Designing a minibinder against a bacterial peptidyl-prolyl cis-trans isomerase

The target is a bacterial peptidyl-prolyl cis-trans isomerase.

Target sequence: MAIDPSKHYTATIVTDKGEITLQLFADKAPQTVNNFVFLARQGFYDGVTFHRVIRGFMAQTGDPTGTGAGGPGYTFADEFSPDLKHDGPGVVSMANSGPNTNGSQFFITYAAQPHLDGVHTVFGKVTAGMDVLEKLTPRDPQQNPNAPPGDRIRTIRITEE

Starting binder sequence: MKLTPEEIIELFREMQKELGREMTKEDRRELAVELAYMYTYIKLNNLFEYYKEGFKKVYEKMKEKFKNR

In silico complex, binder last:
Amino acid sequence: MAIDPSKHYTATIVTDKGEITLQLFADKAPQTVNNFVFLARQGFYDGVTFHRVIRGFMAQTGDPTGTGAGGPGYTFADEFSPDLKHDGPGVVSMANSGPNTNGSQFFITYAAQPHLDGVHTVFGKVTAGMDVLEKLTPRDPQQNPNAPPGDRIRTIRITEE
Amino acid sequence: MKLTPEEIIELFREMQKELGREMTKEDRRELAVELAYMYTYIKLNNLFEYYKEGFKKVYEKMKEKFKNR
């Protein structure tokens, strides 16, 4: 395991529009946080875009292909917690294509999405930079498949305490 | 080969031995992204029976690229 689940992990998503700071819930979703931290430290997310950004719903990223179908070459199990819900803006959660199909894609909510509880693994929350998240260019590939690439992640910095 | 973060770390160690140097962050990112492209292609075309072959091809291609860097 690349993390110590008893420690505090913070991620800073660096974009051209500013930084978004996340608290990661390593104690409640240790495998999910381990995967995210591993990928971030390897530079996997560097240059990856927010390929799907739907106002009032969520901003999705983490696919280096930009198609919504990509992942890191593996999948892993869901890690649901009754304490962690999509109960407001700034919830950080894993995208998937069904049960136990977590890879590299994740999303951050713009508003509560309670219908996602028990379906998507919540593994963090935004602690700073919601204003930056709100500046991301809306992008809906289903409505405009030829839209230019979304806002780019320059890198994700991991802080361990 | 099973692909977990821990198995990817072992893959990096194996490739570093074959290269005779440590992989840079750029090398690691490029390998991981190429695996993501291969996985996406296999997934979209229902070609999972070729996953091992695809993985091996990406590994050898990237090893050759990194040797020439």

All structures and effects on binding described here are computed, and none has been tested by experiment.

1. V33F is likely a setback. In the starting design, V33 lies in the binder's second helix and rests against target P64. With phenylalanine there, the binder cannot be placed on the target with confidence, so its new contacts are unknown. A large ring may not fit where the compact valine does. The starting design remains the running best.

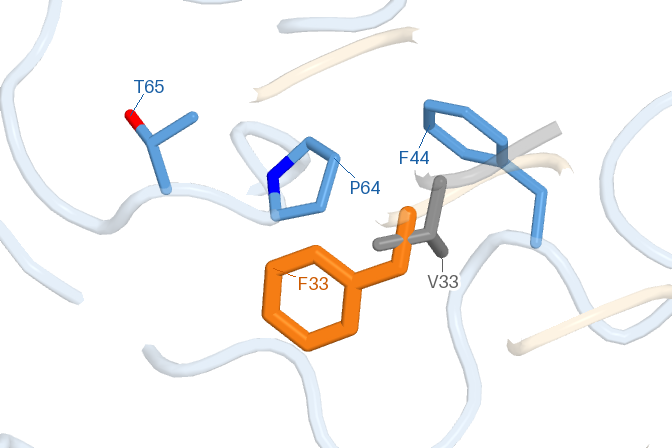
The V33F swap beside target F44, P64 and T65, with the old side chain in gray, the new one in orange and target residues in blue. Throughout, dashed lines are the polar contacts of just the one model drawn; the text counts only contacts that most of the models share.

2. Against the target, the Y39W form is predicted to perform on a par with the running best. Binder Y39, also in the second helix, lies against target G73, and tryptophan covers G71 as well. Glycines leave backbone exposed for a flat ring to rest on, and apparently either ring serves. The wider contact brings no clear gain, so tyrosine stays.

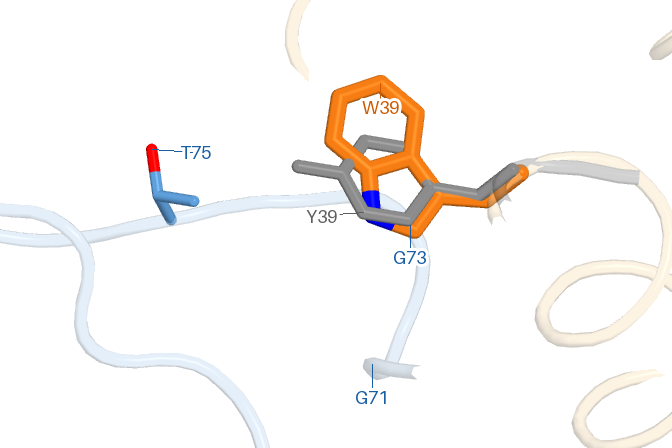
The Y39W swap near target G71, G73 and T75.

3. The L3H + R29Y + A36M mutant's affinity probably sinks below that of the running best. Before the swaps, L3 in the binder's opening loop touches target Y74. In the second helix, R29 hydrogen-bonds to the backbone of target G43 and D46, and A36 sits against target F44. The mutant has no reliable modeled placement. Losing arginine's hydrogen bonds or crowding the alanine site could be responsible, but the effects cannot be separated. None of the swaps is kept.

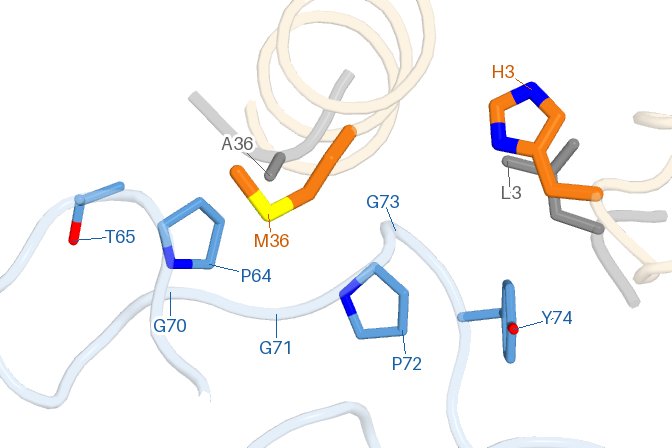
The A36M and L3H swaps, shown with target P64, T65 and G70 through Y74.

4. L3Y + P5L + Y37S has a far higher predicted affinity than the running best. In the binder's first helix, P5 meets target F38 and Y74, whereas L5 reaches N34, N35 and Y74. Y3 only grazes target Y74, and S37 gives up the tyrosine's contact with target T65. Elsewhere, binder K25 leaves target Q42 for a hydrogen bond to T155, and binder R28 bonds to the backbone of target R41. Leucine's longer reach is a plausible source of the gain, though this mutant alone cannot establish that. All three swaps carry forward.

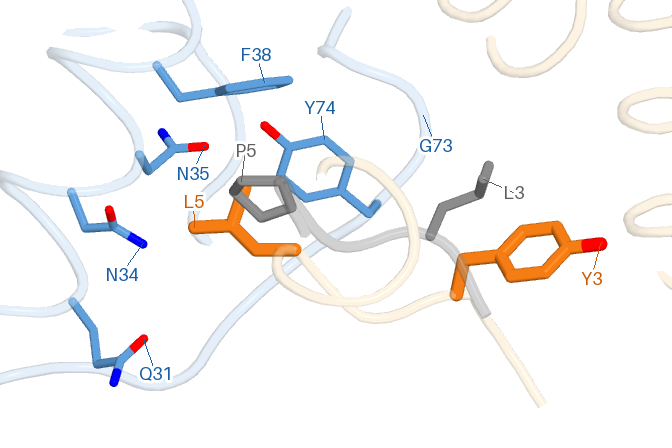
The P5L and L3Y swaps near target N34, N35, F38 and Y74.

5. Following A32L, the binder is expected to bind the target more strongly. A32, in the second helix, hardly reaches target F44, while leucine presses against both F44 and Q42. The larger nonpolar side chain probably fills space that alanine leaves empty. Binder K25 returns to target Q42 and binder T40 settles against target A69 and G70, although binder L5 and E6 lose touch with target N34. This mutant becomes the running best.

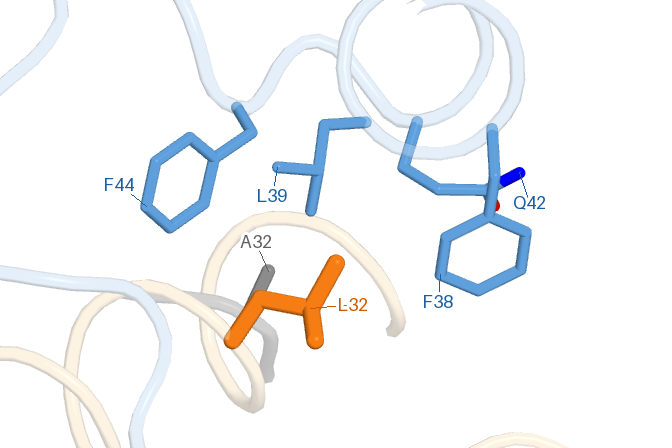
The A32L swap among target F38, L39, Q42 and F44.

6. T4I is likely a major setback. Binder residue 4, just before the first helix, only brushes target Y74 as either threonine or isoleucine, and binder I8 even gains contact with target F38. The contacts therefore do not explain the loss. Threonine in such a position often caps a helix by hydrogen-bonding to its first turn, a role that isoleucine's side chain could not fill. T4 is retained.

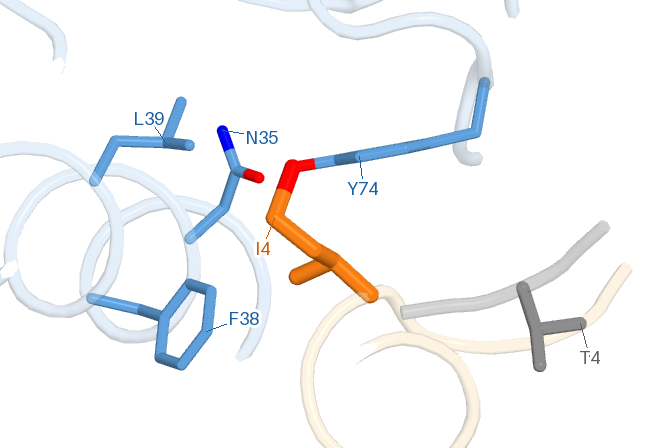
The T4I swap near target N35, F38, L39 and Y74, with the old binder laid onto the new pose.

7. Against the target, the L5P form is predicted to perform far worse than the running best. Binder L5 now spans target N35, F38 and Y74, and the restored proline misses N35. Nearby, binder I8 shifts from target Y74 to F38, and binder F12 loses F38. Proline seems too short to cover this patch in the same way. Because only one residue changes, the result supports P5L as a contributor to the gain in mutant 4. Leucine stays.

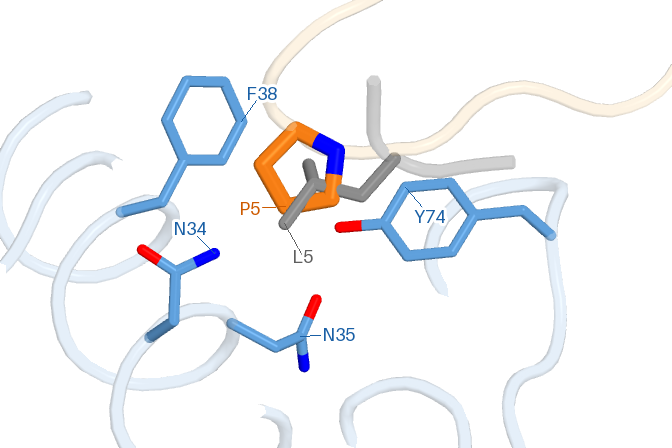
The L5P swap facing target N34, N35, F38 and Y74.

8. The S37Y mutant's affinity probably rises above that of the running best. Serine, in the binder's second helix, scarcely meets target T65. The restored tyrosine lies against P64 and T65 and hydrogen-bonds to the P64 backbone, so its greater reach appears useful. This suggests that mutant 4 improved despite Y37S: a favorable set of swaps can conceal an unfavorable member. Y37 carries forward.

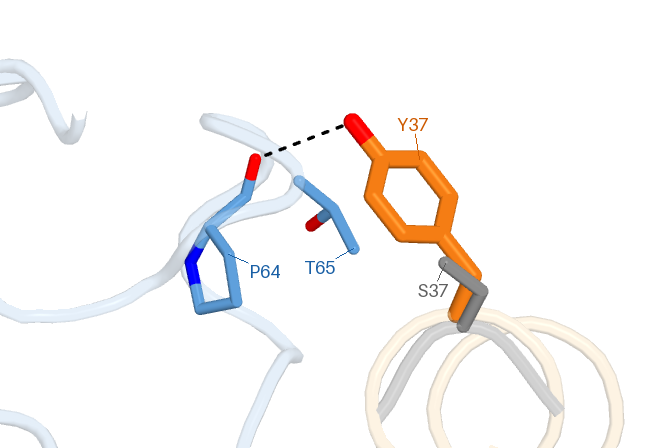
The S37Y swap beside target P64 and T65.

9. For Y3F + K25Q + Y51N, predicted affinity is lower than for the running best. Binder residue 3 skims target G73, Y74 and T75 with either ring. Q25 keeps the lysine's contact with target Q42 and adds a hydrogen bond to its backbone. In the third helix, however, N51 makes no lasting target contact, whereas Y51 bonds to the backbone of target G73. That lost bond is a reasonable suspect, but no swap is isolated. All three are dropped.

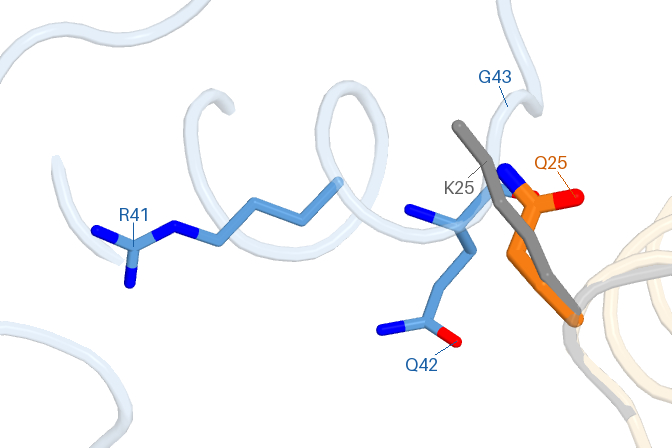
The K25Q swap near target R41, Q42 and G43.

10. Following Y37N, the binder is expected to bind more weakly. Asparagine loses the tyrosine's hydrogen bond and packing at target P64 and only grazes T65. Binder F12 picks up contact with target Q42, evidently without making up the difference. Like serine, asparagine can form hydrogen bonds but seems too short to cover this surface. Y37 stays.

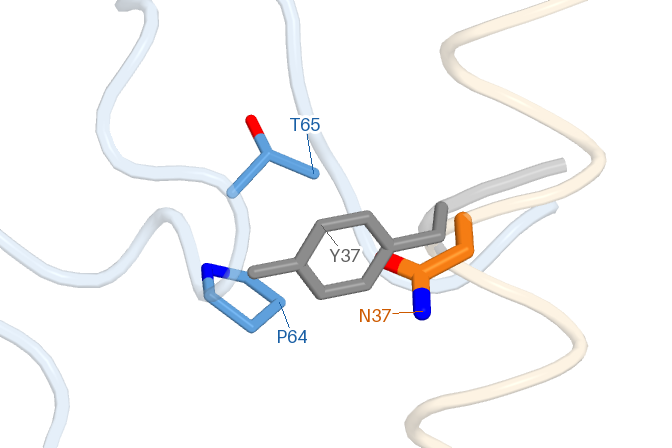
The Y37N swap beside target P64 and T65.

11. Y37F is likely a wash. Phenylalanine still lies against target P64 and T65, but it has no hydroxyl to bond to the P64 backbone. Taken with the serine and asparagine results, this suggests that the ring's packing supplies most of the benefit at binder position 37 and that the hydrogen bond is dispensable. The running best keeps its tyrosine.

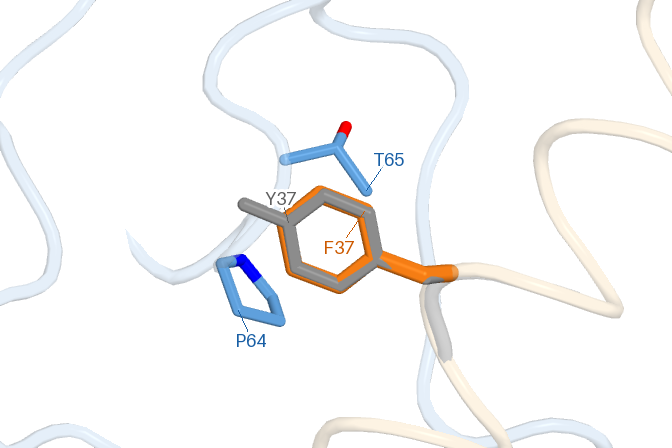
The Y37F swap beside target P64 and T65.

12. Against the target, the F12Y form is predicted to perform worse than the running best. F12, in the binder's first helix, rests on target F38, while tyrosine makes only glancing contact with F38 and Q42. The added hydroxyl may be hard to accommodate, displacing the ring from its nonpolar partner. Rings that are interchangeable at position 37 thus seem not to be here. F12 is retained.

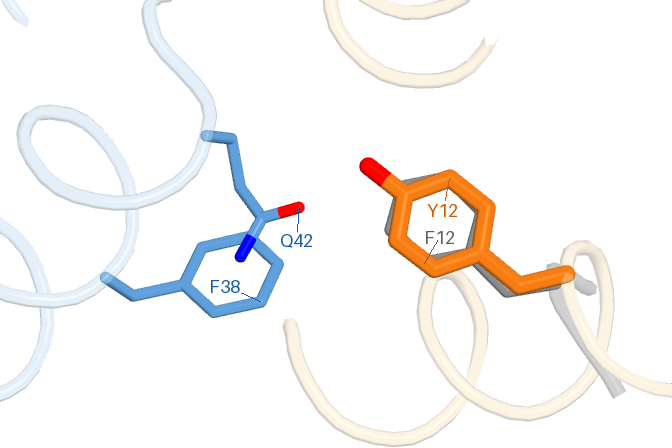
The F12Y swap near target F38 and Q42.

13. The T40D mutant's affinity probably falls below that of the running best. T40, in the binder's second helix, nestles against target T65, A69 and G70. Aspartate keeps T65 and forms a hydrogen bond to target T67, but loses A69 and G70. The new bond probably does not repay the lost packing and the cost of drawing a charge out of water. Threonine stays.

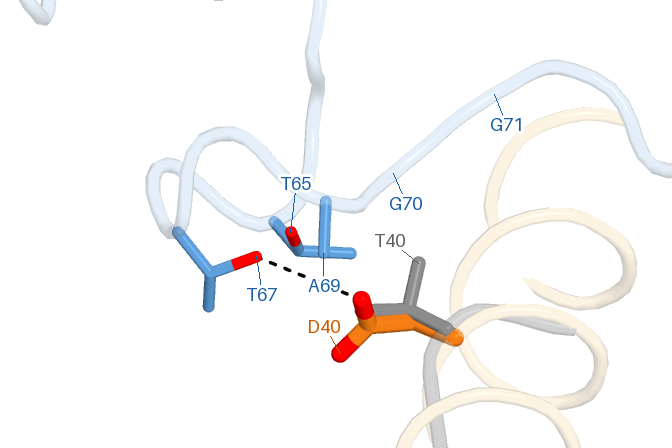
The T40D swap among target T65, T67, A69, G70 and G71.

14. K2L has a higher predicted affinity than the running best. Lysine, in the binder's opening loop, makes only a faint contact with target T75. Leucine instead settles on the aromatic side chain of target Y74, and binder L5 makes steadier contact with target N35. A nonpolar partner for Y74 plausibly holds this end of the binder in place better than a flexible, charged one. This mutant becomes the running best.

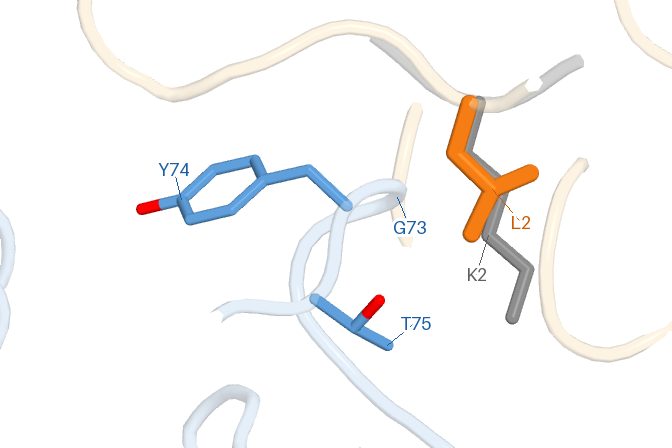
The K2L swap near target G73, Y74 and T75.

15. Following L2F, the binder is expected to bind more weakly. Phenylalanine only brushes target G73, Y74 and T75, giving up the leucine's firm contact with Y74, and binder L5 slips from target N35. Nonpolar character alone appears insufficient, perhaps because a rigid ring cannot take up the position that leucine occupies. L2 stays.

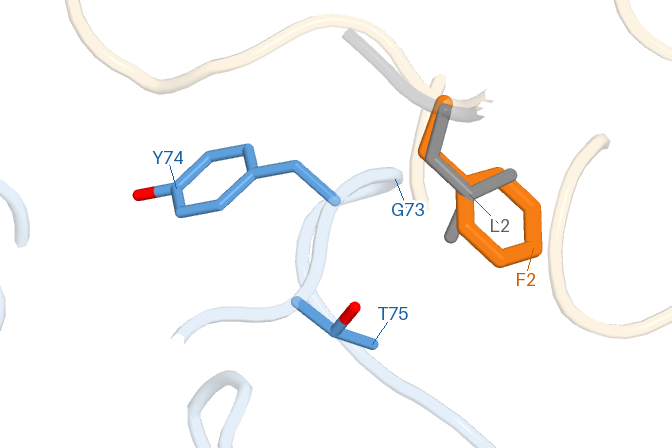
The L2F swap near target G73, Y74 and T75.

16. L35P is likely a severe setback. Binder L35 hardly touches target P72, and proline has no steady contact at all, so little is lost directly. However, proline within the second helix removes a backbone hydrogen-bond donor and may bend the segment that carries much of the interface. Consistent with such a shift, binder L32 and V33 gain contacts with target F38 and F44, respectively, while binder L2 loses target Y74. The swap is discarded.

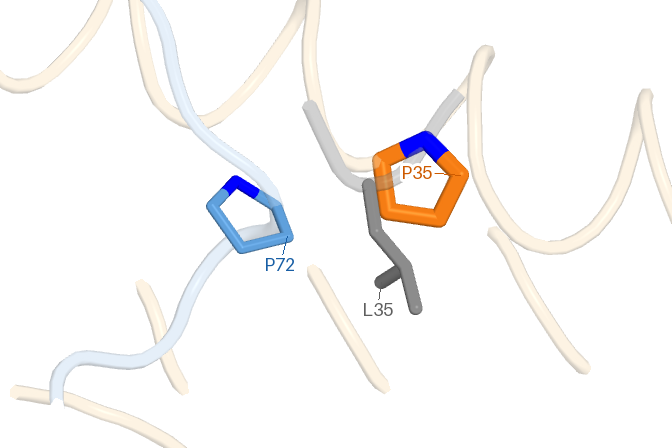
The L35P swap near target P72.

17. Against the target, the L32N form is predicted to perform far worse than the running best. Asparagine still meets target F44 but loses Q42. Binder A36 also leaves target F44, and binder R29 and Y37 lose their hydrogen bonds to the backbone of target G43 and P64, respectively. A polar amide probably suits this site poorly and unsettles the helix's fit. Together with the alanine result, this points to a need for nonpolar bulk. L32 stays.

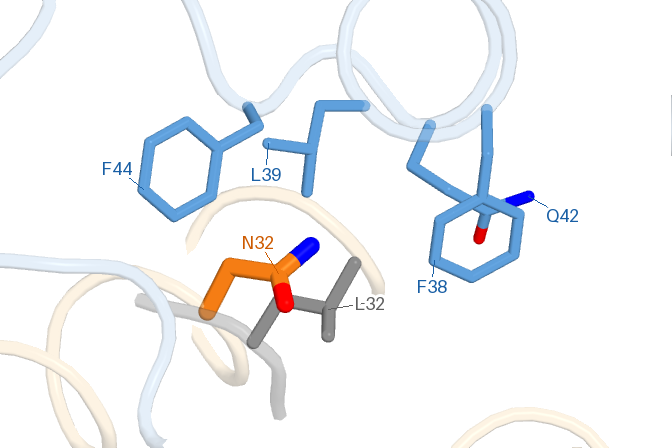
The L32N swap among target F38, L39, Q42 and F44.

18. The L5I mutant's affinity probably drops below that of the running best. Isoleucine touches the same target residues as leucine, N35, F38 and Y74, so the local contacts do not account for the difference. Farther away, binder R29 loses its hydrogen bonds to the backbone of target G43 and D46. Branching closer to the main chain may alter how the binder sits. Leucine is retained.

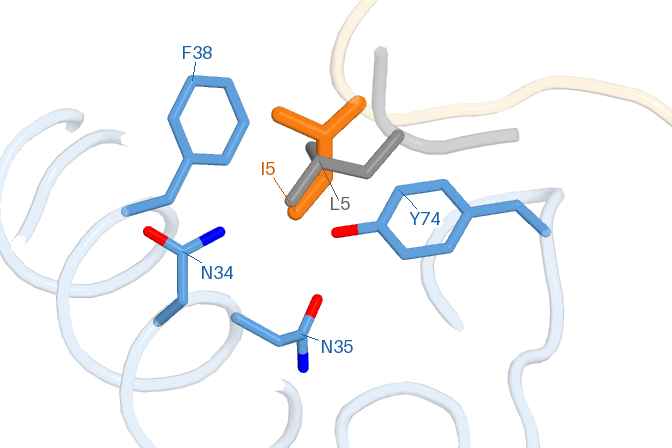
The L5I swap facing target N34, N35, F38 and Y74.

19. For L2W, predicted affinity is lower than for the running best. Tryptophan leaves target Y74 and merely skims G73, and binder L5 again loses target N35. The pattern resembles that of phenylalanine, suggesting that bulky rings fit binder position 2 less well than leucine does. L2 stays.

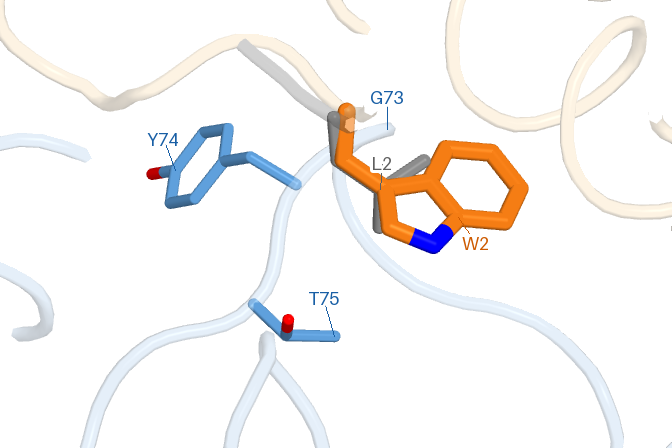
The L2W swap near target G73, Y74 and T75.

The best design overall is mutant 14, which differs from the start by K2L + L3Y + P5L + A32L. It is predicted to bind far better than the starting design, and its interface is modeled with confidence.

Final binder sequence: MLYTLEEIIELFREMQKELGREMTKEDRRELLVELAYMYTYIKLNNLFEYYKEGFKKVYEKMKEKFKNR

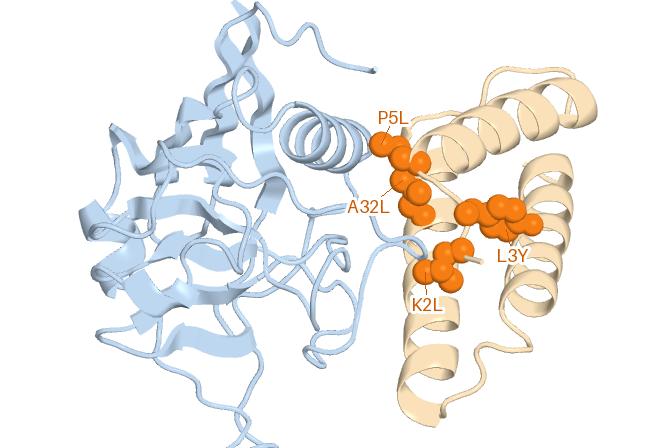
The whole final complex, with the target in pale blue, the binder in pale orange and the side chains that differ from the start as orange spheres.

For this target, the predictions favor well-fitted nonpolar side chains at three sites. Around target N35, F38 and Y74, they favor leucine at binder positions 2 and 5, supported by I8 and I9, and phenylalanine over tyrosine at 12. At target Q42 and F44, they favor leucine at binder position 32, with A36 alongside. At target P64 and T65, they favor an aromatic ring at binder position 37, either tyrosine or phenylalanine.

Along the target's glycine-rich loop, binder position 39 accepts tyrosine or tryptophan, and position 40 prefers threonine to aspartate. Binder R29, K43 and Y51 hydrogen-bond to the target backbone, and binder R28 to target Q42, although none of these is tested alone. The same caution applies to binder Y3, which is carried along with little target contact.

The predictions argue against lysine or large rings at binder position 2, proline or isoleucine at 5, alanine or asparagine at 32, phenylalanine at 33 and short polar residues at 37. They also favor keeping binder T4 and avoiding proline at 35, positions that scarcely touch the target but probably maintain the shape of the helices that do.